The antibody covered a patch of an Actinomycetota N-acetyltransferase where strands bearing exposed leucines and a valine lay beside a short helical stretch with alanines and a glutamate. Every structure and binding effect described here was a computational prediction, with nothing measured.

Target sequence: MPIEVVDNAAESRFEILVDGKVAGFADYLLLPTKIVFTHTEVRSEYEGQGLASRLIKHALDVSRDTGLTVVPQCPYVTRLIERNPEYKDLLDASVTG

Starting antibody Fv: VH: QVQLVQSGAEVKKPGASVKVSCKASGYTSTDQDINWVRQAPGQGLEWMGEIYFRSGFIYYDEKFQGRVTMTRDTSISTAYMELSRLRSDDTAVYYCARRDKGSPKREEYWGQGTTVTVSS VL: DIQMTQSPSFLSASVGDRVTITCRASQSIQIKLAWYQQKPEKAPKRLIYKASILQSGVPSRFSGSGSGTEFTLTISSLQPEDFATYYCQQDYMLPRTFGQGTKLEIK

Predicted complex (target, then binder):
């Protein structure tokens, strides 16, 4: 059962795919130096499998690799960063200030 | 179906403020963004900013930063745009536009426009 | 900010003509481009999104193409109701930006 996280730029969201089907997504907005995560969702039949955590960690890793700071505007991303302090350095100055 | 109805025309003096409302009627999803766009007489479209209904996230074009406030009241499906310290070059038709990101049809709706005239 | 430049700014054509309007972005916007039609004293109407997808109810004589920085809107056989001003808009990055417009008039 392959699990894959992709950046669906046409839809402005990261998607986590299970066996080629969208199981969850993280919506984003781009600014020149920042990425804003506005909504995260995992379909009910896939809940309890750590898919939201896997999705968001991948999205944050891509944001770091792309040189973007992060503005969390959804609870999943906020909580994920709280629980994983290695991502705190990505937080945009507007969030910490 | 979905219809966006904006508040009526306004005549204002320089230095005043205006608040334009944009109410959706008909079925609407919570996964939407509301854009505000204005058009001065004989000119092109000028994007002012957007507000996301679900998250409450707001972004203003730099030109309007410090003078514009965008808000929403989800209980009555209404968005607001307030522009302060009005100048004569703020004379324009102000439109709201709603983009339904959560709909498979990707529908986009526009209000009828609100004419704001700023003159001494 | 991403600048959107349309050409031509003004176009005169006859019913039945094929017309093409171009839009250039100052940086890649991938396919995140929309085309709008606006008639006098009316709100704009979105014709095309994601560069090439027709909005529901838009006649098939309208088509869009392009990716990256260069995009086109084509009307294959101009009808009387197509005389309007056309705008492109990028939806890739905040702030969203419009092109300056192309006024299409009857010859």
């Amino acid at each position: 059962m392959p699990i894959e996280v992709v950046d669906n730029a046409a839809e402005s969201r990261f998607e986590i795919l299970v066996d080629g089907k969208v199981a969850g997504f993280a919506d984003y907005l781009l600014l020149p130096t920042k990425i804003v995560f506005t909504h995260t969702e995992v379909r009910s039949e896939y809940e309890g499998q750590g898919l939201a955590s896997r999705l968001i960690k991948h999205a944050l890793d891509v944001s770091r690799d792309t040189g973007l700071t992060v503005v969390p505007q959804c609870p999943y991303v906020t909580r994920l960063i709280e629980r994983n302090p290695e991502y705190k350095d990505l937080l945009d100055a507007s969030v910490t200030g | 179906q979905v219809q966006l109805v904006q508040s009526g025309a306004e005549v204002k003096k320089p230095g005043a403020s205006v608040k334009v409302s944009c109410k959706a009627s008909g079925y609407t999803s919570t996964d939407q963004d509301i854009n505000w766009v204005r058009q001065a007489p004989g000119q092109g479209l000028e994007w002012m900013g957007e507000i996301y209904f679900r998250s409450g996230f707001i972004y203003y074009d730099e030109k309007f930063q410090g003078r514009v406030t965008m808000t929403r009241d989800t209980s009555i499906s209404t968005a607001y745009m307030e522009l302060s310290r009005l100048r004569s070059d703020d004379t324009a038709v102000y439109y709201c536009a709603r983009r339904d990101k959560g709909s498979p049809k990707r529908e986009e709706y526009w209000g009828q426009g609100t004419t704001v005239t700023v003159s001494s | 900010d991403i600048q959107m430049t349309q050409s031509p700014s003004f176009l005169s054509a006859s019913v039945g003509d094929r017309v093409t309007i171009t839009c250039r972005a100052s940086q890649s916007i991938q396919i995140k481009l929309a085309w709008y039609q606006q008639k006098p004293e009316k709100a704009p109407k979105r014709l095309i999104y994601k560069a090439s997808i027709l909005q529901s109810g838009v006649p098939s004589r309208f088509s869009g193409s392009g990716s990256g920085t260069e995009f086109t809107l084509t009307i294959s056989s101009l009808q009387p109701e197509d005389f309007a001003t056309y705008y492109c808009q990028q939806d890739y990055m905040l702030p969203r930006t419009f092109g300056q417009g192309t006024k299409l008039e009857i010859k």

Numbering ran sequentially along each chain; antibody residues are marked heavy or light, and the others belong to the target. Heavy CDR2 and light CDR3 shared the hydrophobic surface around Leu29, Leu30, Leu31 and Val36. Light CDR1 and CDR2 met the helix at Ala10 and Glu11, where heavy Arg106 also formed a salt bridge.

The first trial combined light Y92F and L94M. The tyrosine had rested on Leu30, while the leucine touched Leu29 and Leu31 and made a main-chain hydrogen bond with Leu30. Predicted binding was weaker than for the starting design. The phenylalanine still met Leu30 and the backbone bond survived, but the methionine lost the flanking leucines, a plausible cost even though heavy Phe57 picked up Leu31.

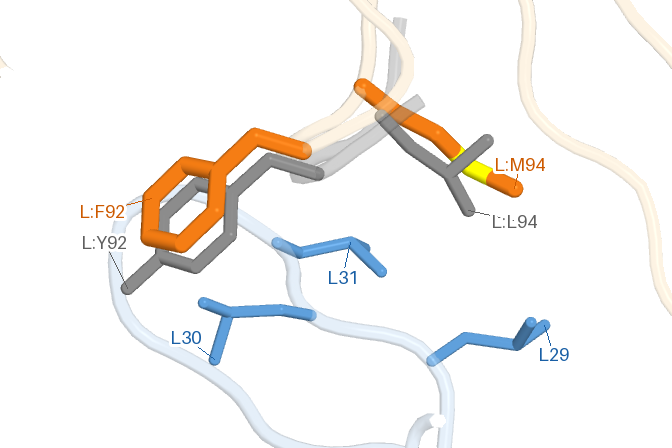
Light L94M and Y92F, with old side chains in gray, new ones in orange, and target Leu29, Leu30 and Leu31 in blue. Dashes in these pictures mark polar contacts in a single prediction; only those that persist from model to model count as bonds in the text.

Heavy F57I replaced a ring that lay across Leu29, Val36 and Gln73. Computed binding went down sharply. The variant could not be placed reliably on the target, so I could only infer that a branched aliphatic side chain was a poor substitute for the flat ring.

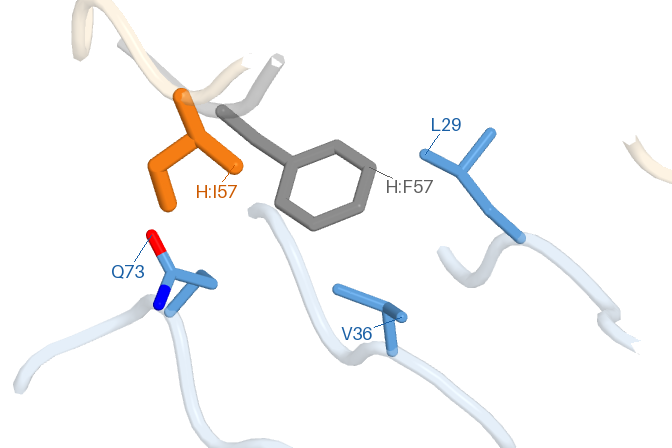
Heavy F57I, laid onto the earlier pose, with target Leu29, Val36 and Gln73.

Light K50Q changed the lysine that was salt-bridged to Glu11. The predicted effect was positive, and this became the running best. Glutamine hydrogen-bonded to Glu11 and to the Ala10 backbone, and also nestled against Ala10. A neutral amide, able to donate and accept, apparently matched this helix better than a charge pair alone.

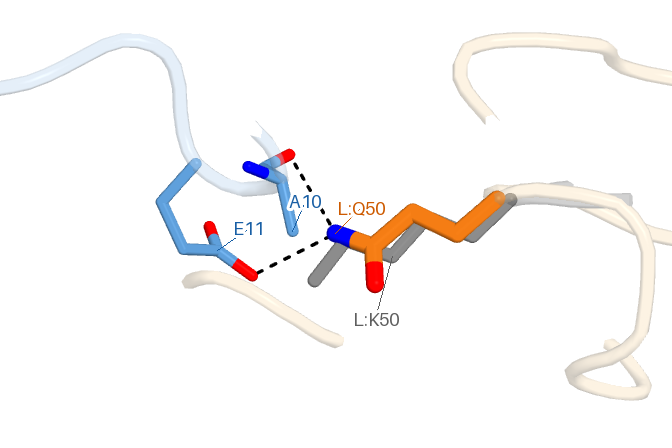
Light K50Q beside target Ala10 and Glu11.

Next came heavy Y52E with light R96Y. The tyrosine had leaned on Leu29, which the arginine only grazed. Predicted binding was stronger, and both mutations were carried forward. Heavy Glu52 lay against Thr38 as well as Leu29, while light Tyr96 stayed at the margin. The wider contact may have helped, as may the less positive charge, but neither mutation was tested alone.

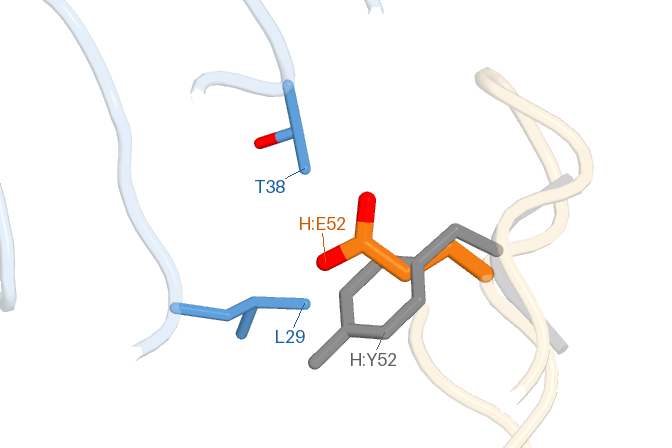
Heavy Y52E with target Leu29 and Thr38.

Heavy F57S put a small polar residue in place of the ring covering Leu29, Val36 and Gln73. Computed binding went down. Serine hydrogen-bonded to Gln73, and heavy Tyr59 left Leu31 to cover Leu29 and Val36 and bond to Gln73 too. That partial replacement of the ring might explain why serine cost less than isoleucine had.

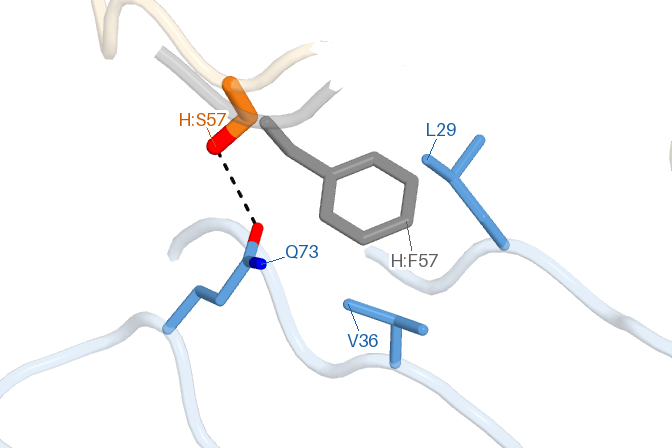
Heavy F57S among target Leu29, Val36 and Gln73.

Light K32T shortened a lysine that ran along Ala10 and hydrogen-bonded to its backbone and to Ser12. The predicted effect was strongly negative. Threonine still touched Ala10 but made no hydrogen bonds to the target, probably because its hydroxyl could not reach.

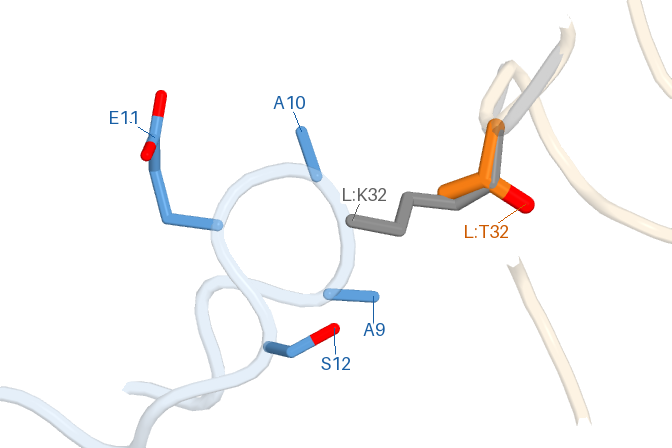
Light K32T facing target Ala9, Ala10, Glu11 and Ser12.

Light Q50R and M93Y were then made together. The glutamine had bonded to Ala10 and Glu11, and the methionine had lain along Leu30, Leu31 and Pro32. Predicted binding was much weaker. Arginine restored the Glu11 salt bridge but gave up Ala10, resembling the original lysine, while tyrosine kept the methionine's partners. The lost backbone bond and the stiffer, bulkier ring could each have contributed.

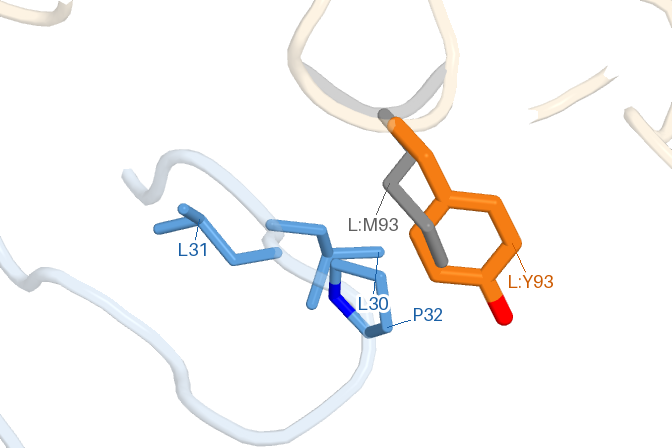
Light M93Y against target Leu30, Leu31 and Pro32.

The following trial paired light M93Y, on that same stretch from Leu30 to Pro32, with heavy S55H, at a serine that just brushed Thr38 and Gln73. Computed binding fell a long way. The histidine reached His39 and light Gln30 settled on Ala9, but heavy Glu52 lost Leu29. The tyrosine, common to this trial and the previous one, was a suspect, although its unchanged partners offered no explanation.

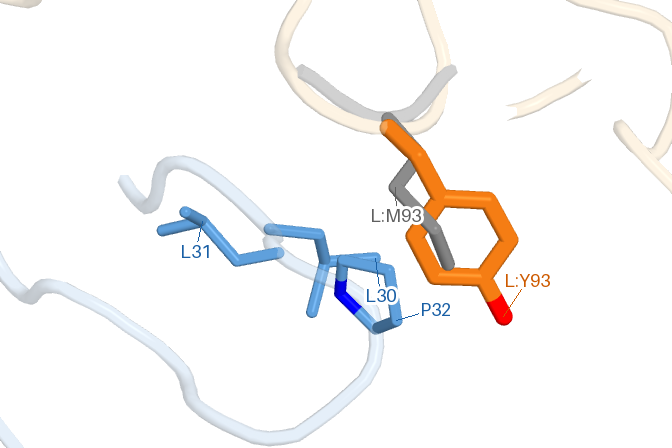
Light M93Y with target Leu30, Leu31 and Pro32.

Heavy E52D and S55L shortened the glutamate on Leu29 and Thr38 and enlarged the serine near Thr38 and Gln73. The predicted effect was negative. Neither new side chain held a steady contact, and heavy Arg54 let go of His39, suggesting that the pair disturbed the seating of the loop.

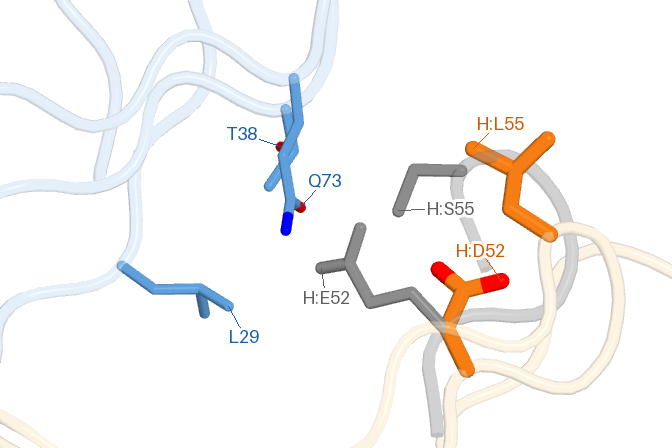
Heavy E52D and S55L near target Leu29, Thr38 and Gln73.

Heavy S55L was then tried alone, replacing the serine at the edge of Thr38 and Gln73. Predicted binding was far weaker than for the running best. Leucine only skimmed Thr38, and heavy Glu52 came off Leu29. The position seemed to need a small residue, with extra bulk unsettling its neighbors for little return.

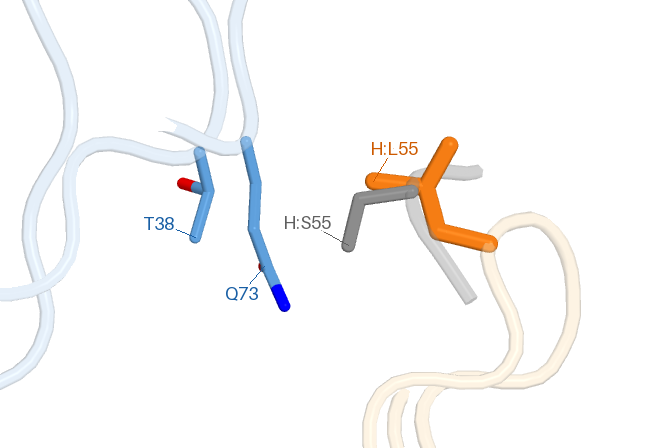
Heavy S55L beside target Thr38 and Gln73.

Heavy S55N accompanied light K32Y, changing that same serine and the lysine bonded to Ala10 and Ser12. Computed binding dropped steeply. There was no trustworthy model of the complex, so contacts could not explain the loss, though each position had already proved sensitive to a single mutation.

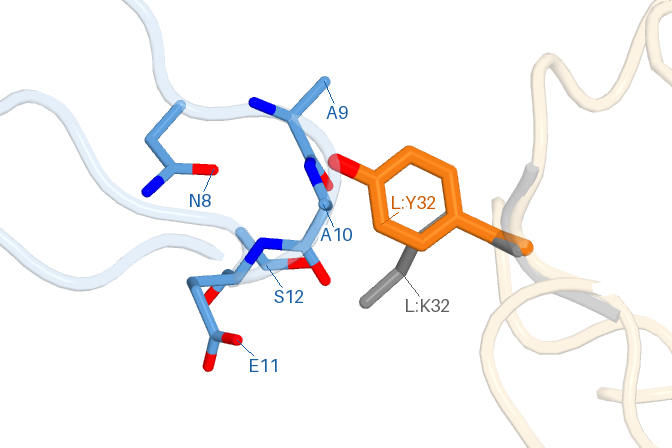
Light K32Y, laid onto the earlier pose, with target Asn8 through Ser12.

Heavy R54H and Y59W altered the arginine that lay against His39 and hydrogen-bonded to it, and the tyrosine on Leu31. Predicted binding weakened. Tryptophan kept Leu31, whereas histidine found no lasting partner. The loss of the arginine's reach was the likelier cause, though the larger ring could not be excluded.

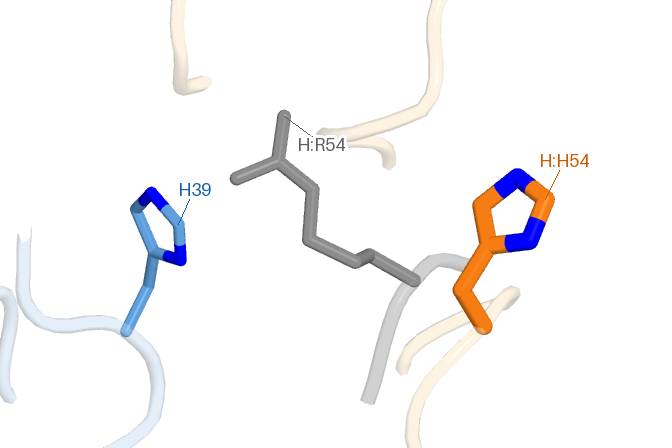
Heavy R54H opposite target His39.

Heavy E52D was next combined with light Q30N. The glutamate had rested on Leu29 and Thr38, and the glutamine had scarcely reached Ala9. Computed binding went up, making this the running best. Aspartate kept the glutamate's partners and asparagine sat against Ala9, while light Gln50 lost its packing on Ala10 but kept its hydrogen bonds. In this model heavy Arg54 also formed a salt bridge with Glu41, and heavy Ser55 lay snugly on Thr38 and Gln73. The shorter side chains may have let the loops sit closer, but the credit belonged to the pair.

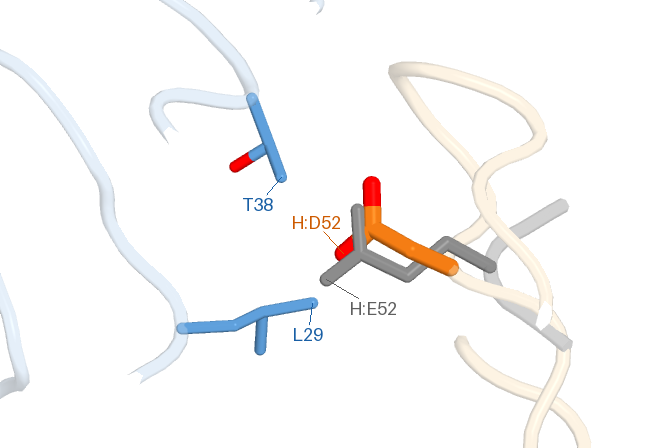
Heavy E52D with target Leu29 and Thr38.

Heavy R54G and S55D removed the arginine engaging His39 and Glu41 and put a charge in place of the serine on Thr38 and Gln73. The predicted effect was large and negative. Neither replacement kept a stable contact, and heavy Asp52 lost Thr38. Beyond those losses, a more acidic loop was probably unwelcome near Glu41.

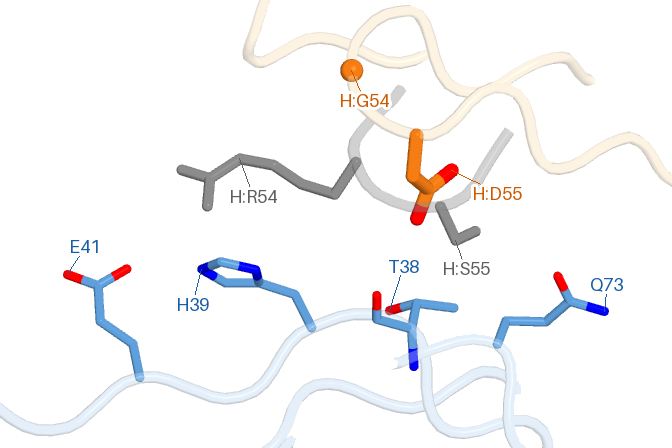
Heavy R54G and S55D with target Thr38, His39, Glu41 and Gln73.

Light K32N exchanged the lysine bonded to Ser12 and the Ala10 backbone for an amide. Predicted binding was essentially unchanged, and the running best kept its lysine. Asparagine still touched Ala10 and hydrogen-bonded to the backbone of Ala9 instead. Set beside the threonine result, this suggested that a bond to the helix backbone mattered more than the positive charge or Ser12.

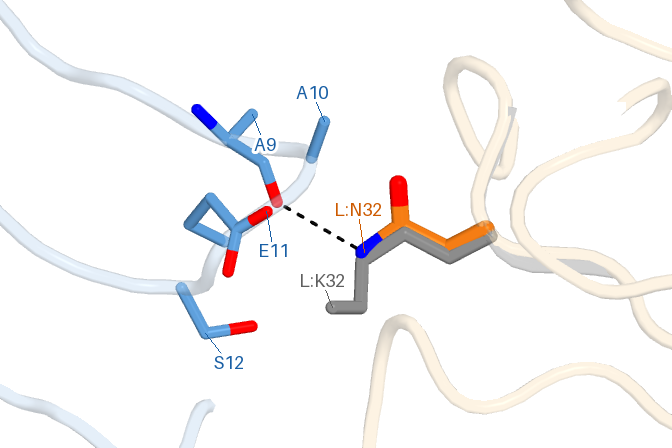
Light K32N facing target Ala9, Ala10, Glu11 and Ser12.

Light N30V and K32Y replaced the asparagine on Ala9 and the lysine on Ala10 and Ser12. Computed binding went down a great deal. As in the earlier trial containing light K32Y, no dependable placement emerged. A ring might have been too large here, although the tyrosine was never tested alone.

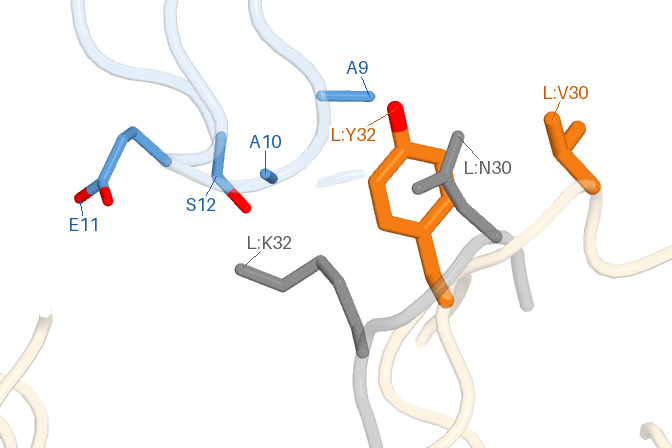
Light K32Y and N30V, laid onto the earlier pose, with target Ala9 through Ser12.

Light Q50H and M93F changed the glutamine bonded to Ala10 and Glu11 and the methionine along Leu30, Leu31 and Pro32. Predicted binding was weaker. Histidine touched Ala10 and kept the bond to its backbone but lost Glu11, while phenylalanine met the same residues as methionine. The missing Glu11 bond was a plausible cause, with the aromatic substitution again possibly contributing.

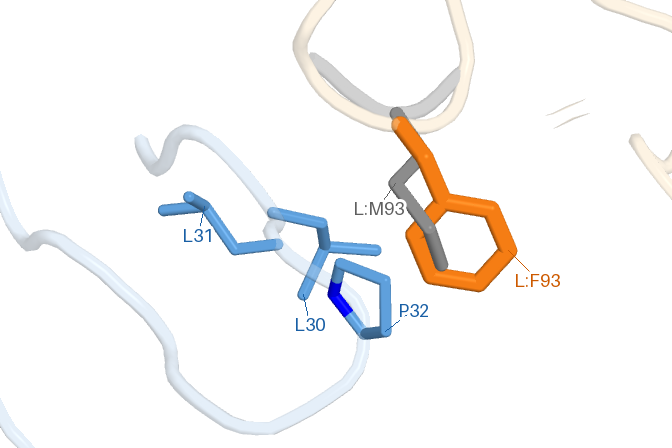
Light M93F against target Leu30, Leu31 and Pro32.

The overall best design carried heavy Y52D, reached by way of glutamate, and light Q30N, K50Q and R96Y. Its predicted binding was far stronger than that of the start, and its interface was modelled with confidence.

Final sequence: VH: QVQLVQSGAEVKKPGASVKVSCKASGYTSTDQDINWVRQAPGQGLEWMGEIDFRSGFIYYDEKFQGRVTMTRDTSISTAYMELSRLRSDDTAVYYCARRDKGSPKREEYWGQGTTVTVSS VL: DIQMTQSPSFLSASVGDRVTITCRASQSINIKLAWYQQKPEKAPKRLIYQASILQSGVPSRFSGSGSGTEFTLTISSLQPEDFATYYCQQDYMLPYTFGQGTKLEIK

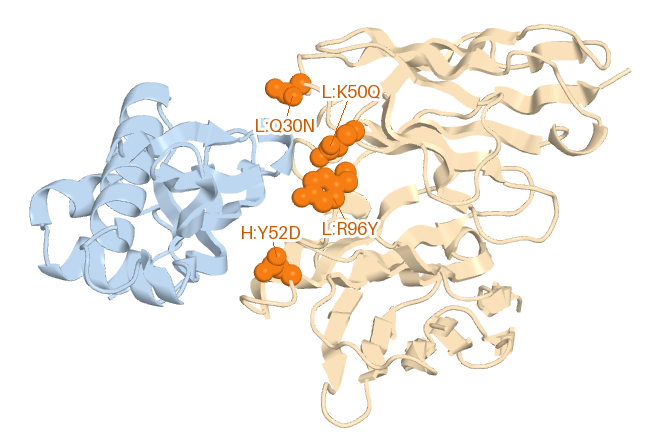
The whole final complex, with the target pale blue, the antibody pale orange, and side chains that differ from the start as orange spheres.

On the target's strands, the predictions favored hydrophobic cover of a particular shape: an aromatic ring at heavy 57 over Leu29 and Val36, heavy Tyr59 on Leu31, and light Tyr92, Met93 and Leu94 along Leu29 to Pro32, with a backbone bond to Leu30. Beside that patch they favored a short acidic residue at heavy 52, a small serine at heavy 55, and an arginine at heavy 54 long enough to reach His39 and Glu41.

At the helix, they favored hydrogen bonds to the target's backbone, from lysine or asparagine at light 32 and from a glutamine at light 50 that also engaged Glu11. Light Asn30 and Ile31 covered the alanines, and heavy Arg106 supplied the salt bridge. The clearest things to avoid were losing the ring at heavy 57, leucine at heavy 55 and threonine at light 32. On the less certain evidence of paired mutations, the predictions also argued against other larger residues at heavy 55, shortening heavy 54, arginine at light 50, and aromatic rings at light 32 or 93.